# A nanobody against an endonuclease from Candidatus Roizmanbacteria

The starting design is a 120-residue nanobody that lies against an endonuclease from Candidatus Roizmanbacteria, using a face of its framework as well as its three CDR loops.

Target sequence: MHYFYILRCSGNSLYCGQTTSIGRRIKEHNEDPKKSARYTWGRRPVRLVYFEEYKTLSDVLKRELEVKSWTKKKKELLVESWKAGKK

Starting nanobody: QVQLQESGGGLVQAGGSLRLSCAASGSTSSINYMGWYRQAPGKEREFVAGIFSDGFTHYADSVKGRFTISRDNDTVYLQMNSLKPEDTAVYYCAAILSGMVGTVGGLFYWGQGTQVTVSS

All structures and outcomes here are computed rather than measured, each effect resting on how a predicted interface is rated. Residues are numbered sequentially along each chain, not by an antibody scheme.

The binder's CDR2 residues F52, F56 and H58 cover a largely nonpolar surface formed by target I22, G23, I26, L48, F51 and W82. Binder Y33 and I96 also meet target F51. Framework residues Y37, R45 and F47 hydrogen-bond to the target backbone from W82 to A84, while binder E44 and D61 form salt bridges with target K86 and R47, respectively.

## Round 1: F52->I

Binder F52, which rests against target I22, L48 and F51, becomes isoleucine. As a result, predicted affinity decreases sharply, and the mutation is dropped. I52 keeps target I22 and F51 and reaches Y3, but loses L48; the binder's E44 salt bridge also disappears. A branched chain probably fills this site less well than a flat ring.

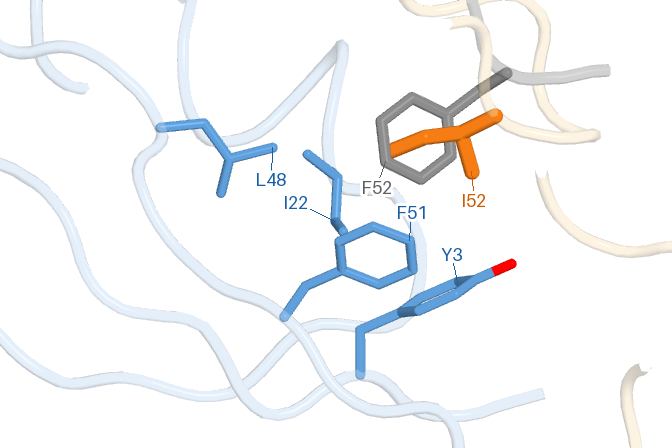
F52->I, with the old side chain in gray, the new one in orange, and target Y3, I22, L48 and F51 in blue. These views use one predicted model apiece and draw its polar contacts as dashes; some don't hold up in repeat predictions, and the text doesn't count them.

## Round 2: F52->T

Threonine replaces the same ring among target I22, L48 and F51. Once F52->T is in the sequence, affinity is expected to be far lower, so F52 stays. No reliable pose emerges. A small, partly polar residue would likely leave the nonpolar surface poorly covered.

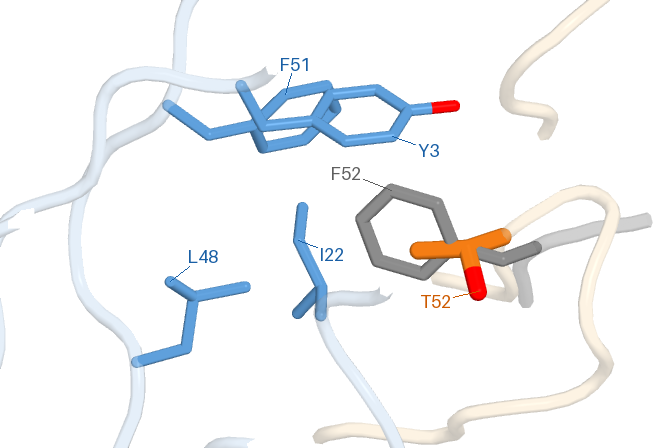
F52->T beside target Y3, I22, L48 and F51.

## Round 3: F52->L and G99->M

Leucine takes the place of binder F52 on that patch, and methionine replaces G99, a CDR3 residue that grazes target M1, E53 and K55. Looking at the pair, the predicted binding verdict is strongly unfavorable, and neither is kept. The binder cannot be placed with confidence. Losing the ring may be enough, but the methionine's share is unknown.

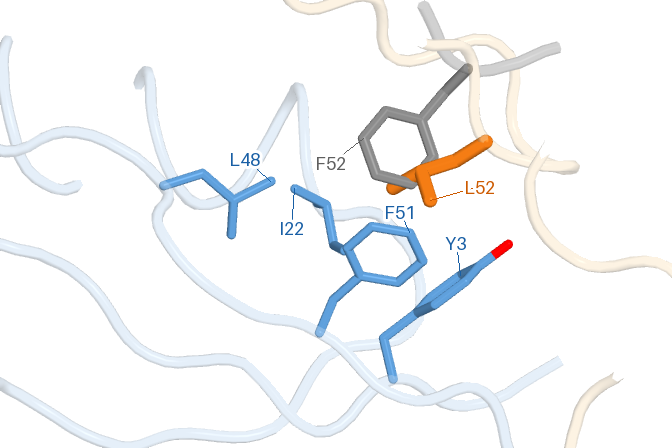
F52->L with target Y3, I22, L48 and F51.

## Round 4: N32->L and F56->Y

Binder N32 in CDR1 hydrogen-bonds to target E53, and binder F56 lies on the helical target residues I22, G23 and I26. Consider N32->L with F56->Y, which together worsen predicted binding and are set aside.

L32 trades the hydrogen bond for contact with target Y3 and F51, while binder S98 and G99 take up bonds to E53. Y56 keeps the old ring's partners and adds target L48. These contacts do not readily explain the decline, and neither mutation can be singled out.

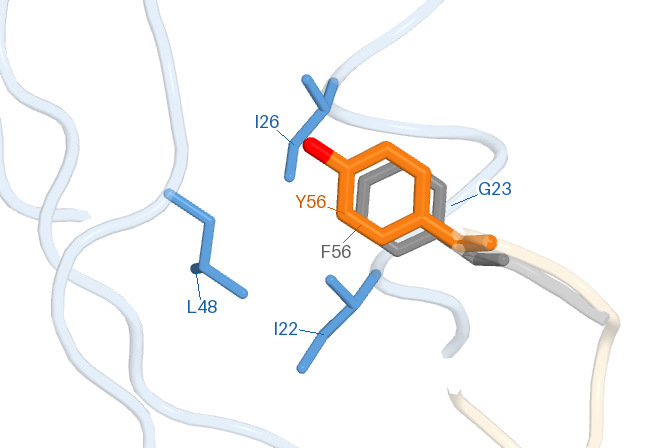
F56->Y against target I22, G23, I26 and L48.

## Round 5: S98->T

Binder S98 in CDR3 only brushes target M1 and E53. Grafting S98->T onto the best design so far greatly loosens its modelled grip, so serine remains. T98 settles against target M1, and binder E44 and R45 lose their contacts with target A84. The added methyl group may shift how the whole nanobody sits.

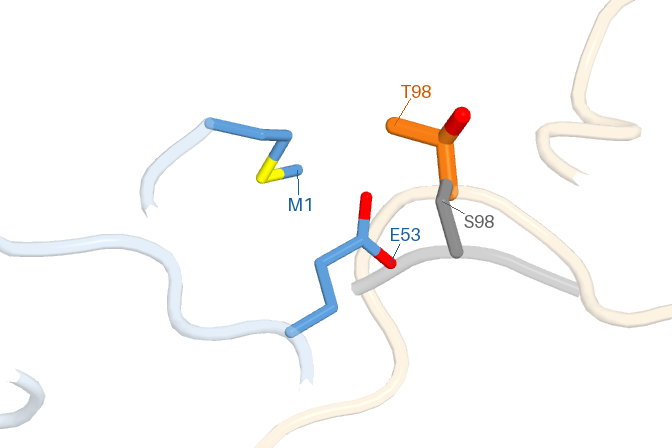
S98->T near target M1 and E53.

## Round 6: F56->L

Leucine replaces the binder ring that covers target I22, G23 and I26. Assessed with F56->L, the binder is predicted to fall far short of the best design so far and is discarded. Its pose is uncertain. Because glycine has no side chain, the target helix around G23 may offer a flat surface better suited to a ring.

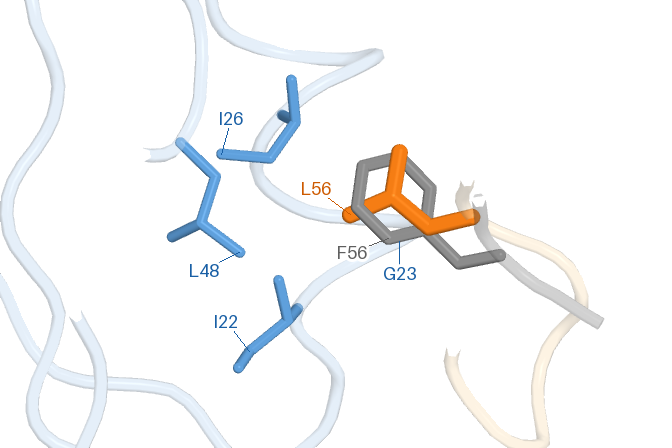
F56->L beside target I22, G23, I26 and L48.

## Round 7: S98->V

Binder S98, at the fringe of target M1 and E53, now becomes valine. As a result, predicted affinity roughly holds, and the starting design stays. V98 contacts target M1 as threonine does, but the framework contacts survive. The two residues are similar in shape, so branching alone cannot explain their different outcomes, and neither does the contact with M1.

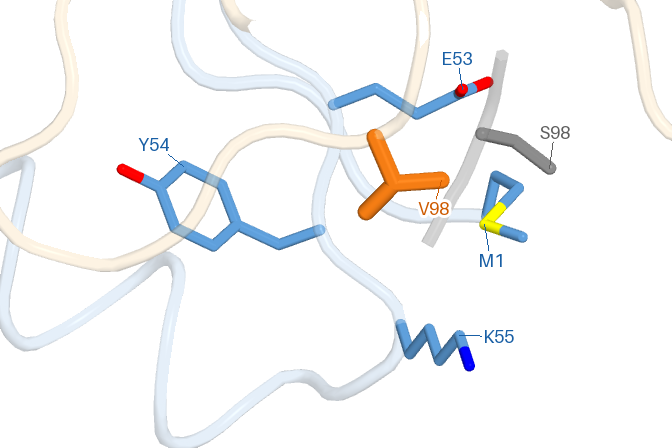
S98->V, with the old binder laid onto the new pose, near target M1, E53, Y54 and K55.

## Round 8: H58->N

Binder H58 leans on target L48 and W82. Once H58->N is in the sequence, expected affinity is much lower, and histidine is retained. The variant has no dependable pose. Asparagine can mimic some of histidine's hydrogen bonding, which suggests that the ring's packing surface is what matters here.

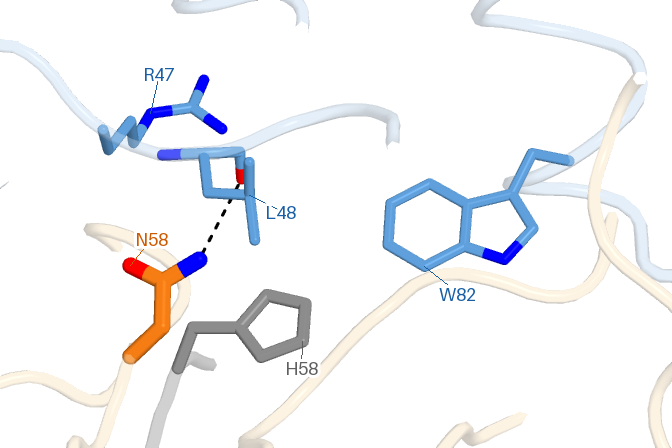
H58->N with target R47, L48 and W82.

## Round 9: F52->W

Tryptophan puts a larger ring where binder F52 meets target I22, L48 and F51. Looking at F52->W, the computed binding verdict is heavily unfavorable, and the mutation is rejected. No clear binding arrangement results. Aromatic character alone seems insufficient, perhaps because the indole is too large for the space.

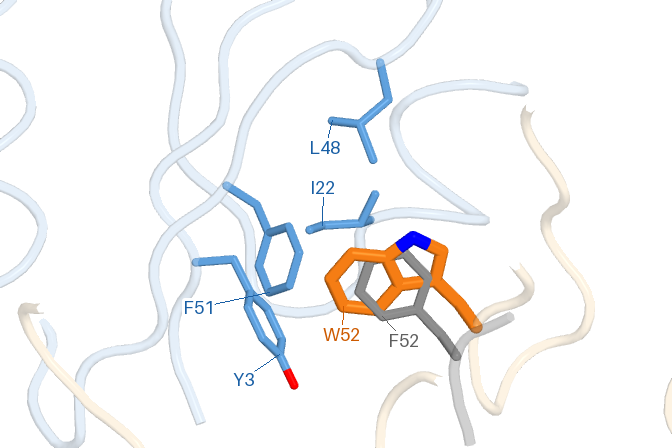
F52->W among target Y3, I22, L48 and F51.

## Round 10: F52->K and S98->N

Binder F52 sits on target I22, L48 and F51, while binder S98 skims M1 and E53. Consider F52->K with S98->N, which greatly worsen predicted binding; neither goes forward. The pose is unresolved. Burying a lysine charge among nonpolar groups is a plausible cost, though its effect cannot be separated from the asparagine's.

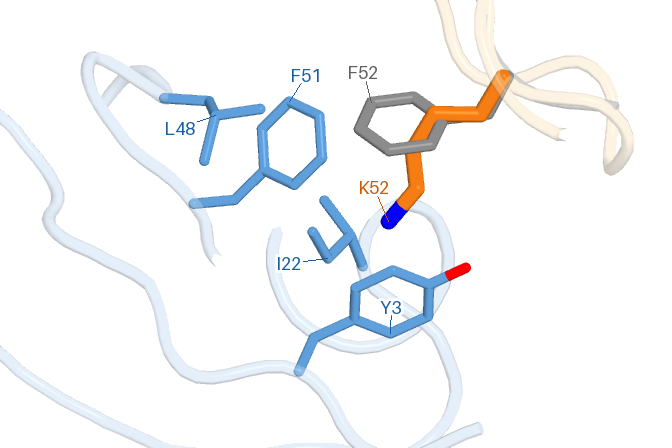
F52->K, with the variant laid onto the earlier design's pose, beside target Y3, I22, L48 and F51.

## Round 11: T103->R

Binder T103 in CDR3 touches target Y54. Grafting T103->R onto the starting design improves its predicted grip, and this variant becomes the best design so far. R103 lies along target E52 and forms a salt bridge with it. The long, positive side chain also comes near target R63, but attraction to the carboxylate appears to outweigh that repulsion.

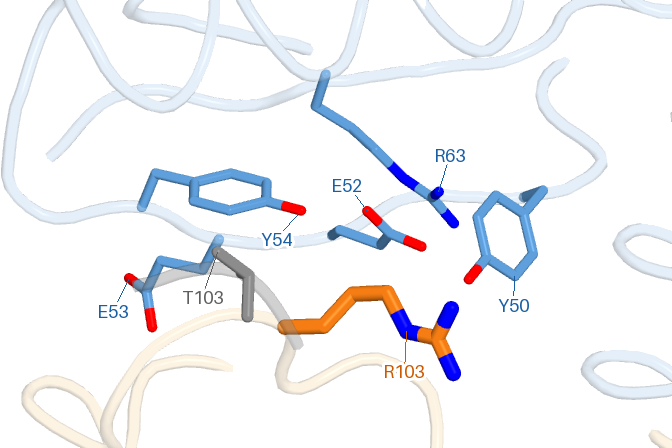
T103->R with target Y50, E52, E53, Y54 and R63.

## Round 12: V104->W

In the design carrying R103, binder V104 contacts target E53. Assessed with V104->W, the binder is predicted to perform about like the best design so far, and valine stays. W104 reaches target Y50, S81, W82 and K86, while binder F108 loses target G85. The new packing may merely offset what it displaces.

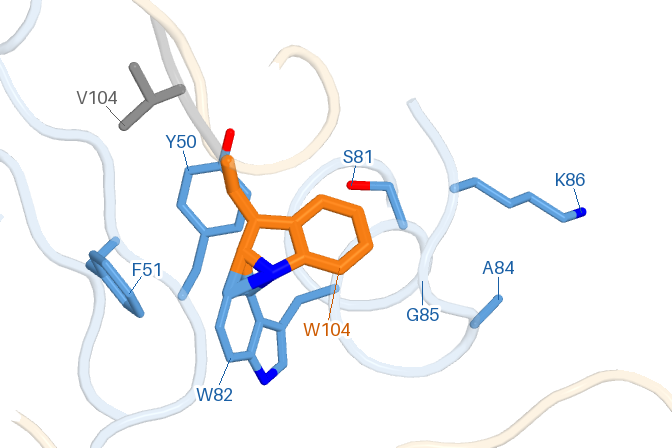
V104->W amid target residues including Y50, S81, W82 and K86.

## Round 13: I96->F

Binder I96, a CDR3 residue resting on target F51 and W82, becomes phenylalanine. As a result, computed affinity decreases steeply, and the mutation is dropped. F96 keeps target F51 but exchanges W82 for E53, and binder R45 loses its hydrogen bonds to the backbone of target A84 and G85. The bulkier ring may push the framework away from the target's C-terminal segment.

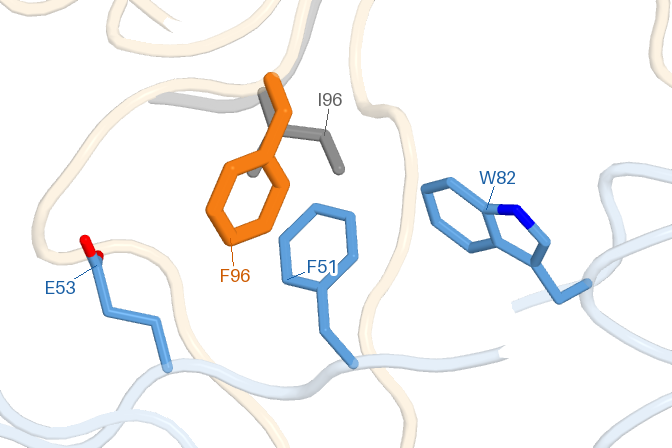
I96->F against target F51, E53 and W82.

## Round 14: G102->A and F108->D

In CDR3, binder G102 hardly reaches target E53, and binder F108 lies on target W82 and G85. Once G102->A and F108->D are in the sequence, predicted affinity is higher, and both join R103 in the best design so far.

D108 forms a salt bridge with target K87, binder L107 takes up contact with target W82, and A102 has no lasting partner. The charge pair is an appealing explanation, but alanine could also help by restricting the loop, and neither mutation is tested alone.

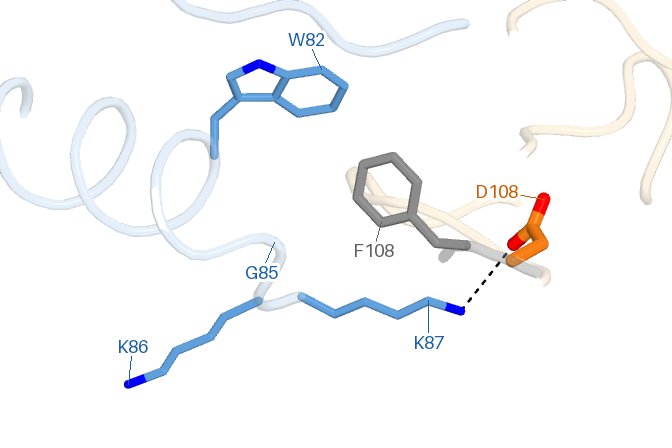
F108->D near target W82, G85, K86 and K87.

## Round 15: F52->Y

Tyrosine adds just a hydroxyl to the binder ring that touches target I22, L48 and F51. Looking at F52->Y, the predicted binding verdict is strongly unfavorable, so phenylalanine stays. No trustworthy pose is found. The site may lack either room or a hydrogen-bond partner for the hydroxyl.

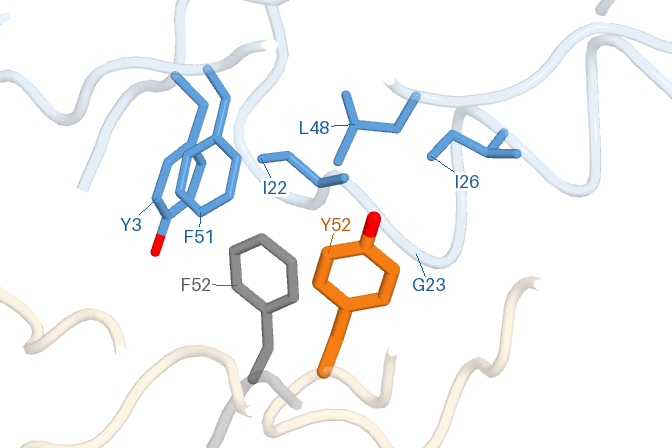
F52->Y with target Y3, I22, G23, I26, L48 and F51.

## Round 16: L107->P

Binder L107 in CDR3 now rests on target W82. Consider L107->P, which improves predicted binding and is carried forward. P107 lies against target G85, binder F47 and H58 pick up contact with W82, and the backbone of binder G105 gains a hydrogen bond to target Y50. Proline limits backbone rotation and may hold the loop in a shape that lets these groups settle.

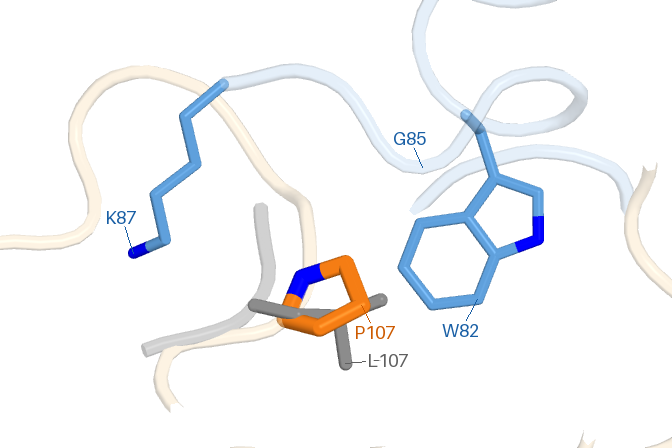
L107->P beside target W82, G85 and K87.

## Round 17: A102->M

Binder A102 makes only glancing contact with target E53 and Y54. Grafting A102->M onto the best design so far leaves its modelled grip essentially unchanged, and alanine is kept. M102 extends onto target Y54, but this peripheral contact may repay little more than the cost of ordering a flexible side chain.

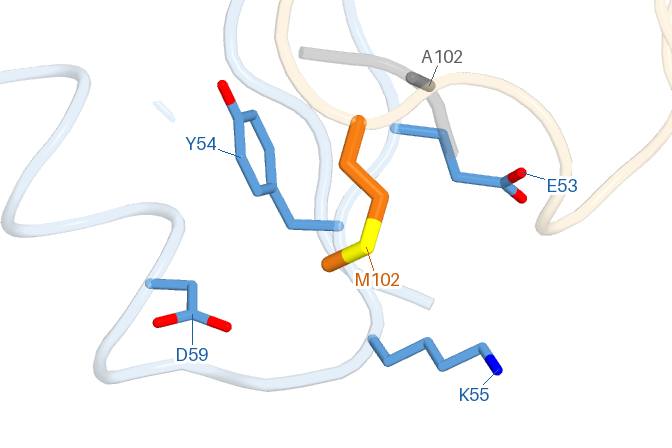
A102->M near target E53, Y54, K55 and D59.

## Round 18: D54->Y and G105->D

Binder D54 in CDR2 sits at the edge of target S21 and G23, and binder G105 bonds through its backbone to target Y50. Assessed with D54->Y and G105->D, the binder is predicted to underperform the best design so far by a wide margin, and both are discarded. Its placement is unreliable. Aspartate might disturb a turn that needs glycine, or tyrosine might crowd the target helix; the pair leaves this open.

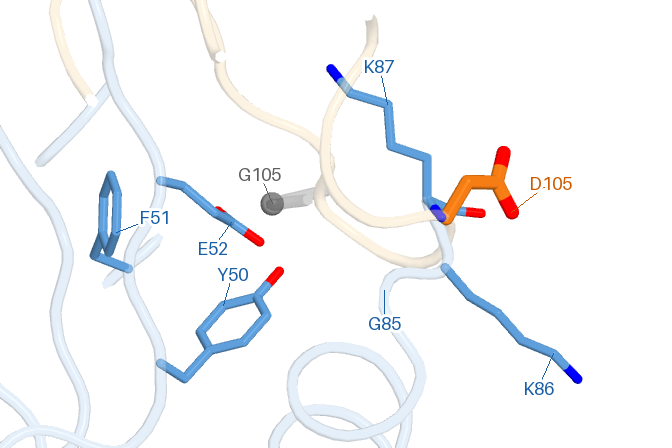
G105->D, with the variant laid onto the earlier design's pose, among target residues including Y50, E52 and K87.

## The resulting design

The best design overall comes from round 16 and carries G102->A, T103->R, L107->P and F108->D, all in CDR3. Its interface is confidently modelled, and its predicted binding is far better than that of the start.

Final nanobody: QVQLQESGGGLVQAGGSLRLSCAASGSTSSINYMGWYRQAPGKEREFVAGIFSDGFTHYADSVKGRFTISRDNDTVYLQMNSLKPEDTAVYYCAAILSGMVARVGGPDYWGQGTQVTVSS

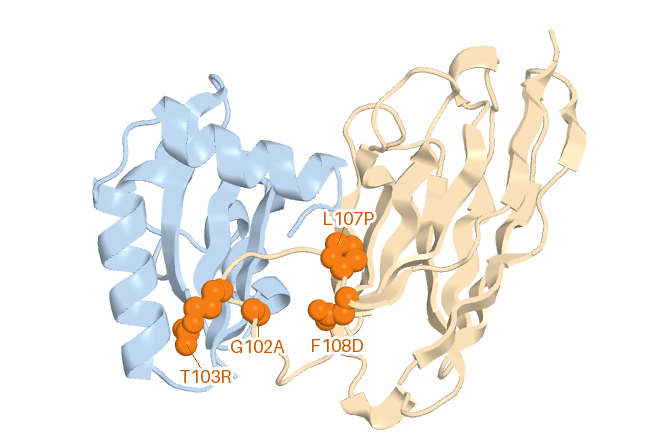
The whole final complex, with the target in pale blue, the binder in pale orange and the side chains that differ from the start as orange spheres.

## What this target wants from a binder

The predictions favor a closely fitted core over target I22, L48, F51 and W82. Binder position 52 calls for phenylalanine, since smaller, larger and more polar replacements all fare much worse. Rings are preferred at binder positions 56 and 58, and isoleucine over phenylalanine at 96. Binder Y33 completes this core, while Y37, R45 and F47 hold the target's C-terminal backbone, although none of these four is tested by mutation.

Around the core, the predictions favor complementary charge and, probably, a more restrained CDR3. That means proline at binder position 107, aspartate at 108 facing target K87 (together with alanine at 102), and arginine at 103. The arginine's salt bridge to target E52 is not among the final contacts, so its lasting role is uncertain. Binder S98, G99 and G105 supply hydrogen bonds to target E53 and Y50 and are reasonable to preserve.

The changes to avoid are those that reshape the core or cost the framework its backbone hydrogen bonds. Extra bulk at binder positions 102 and 104 adds contact without improving predicted binding.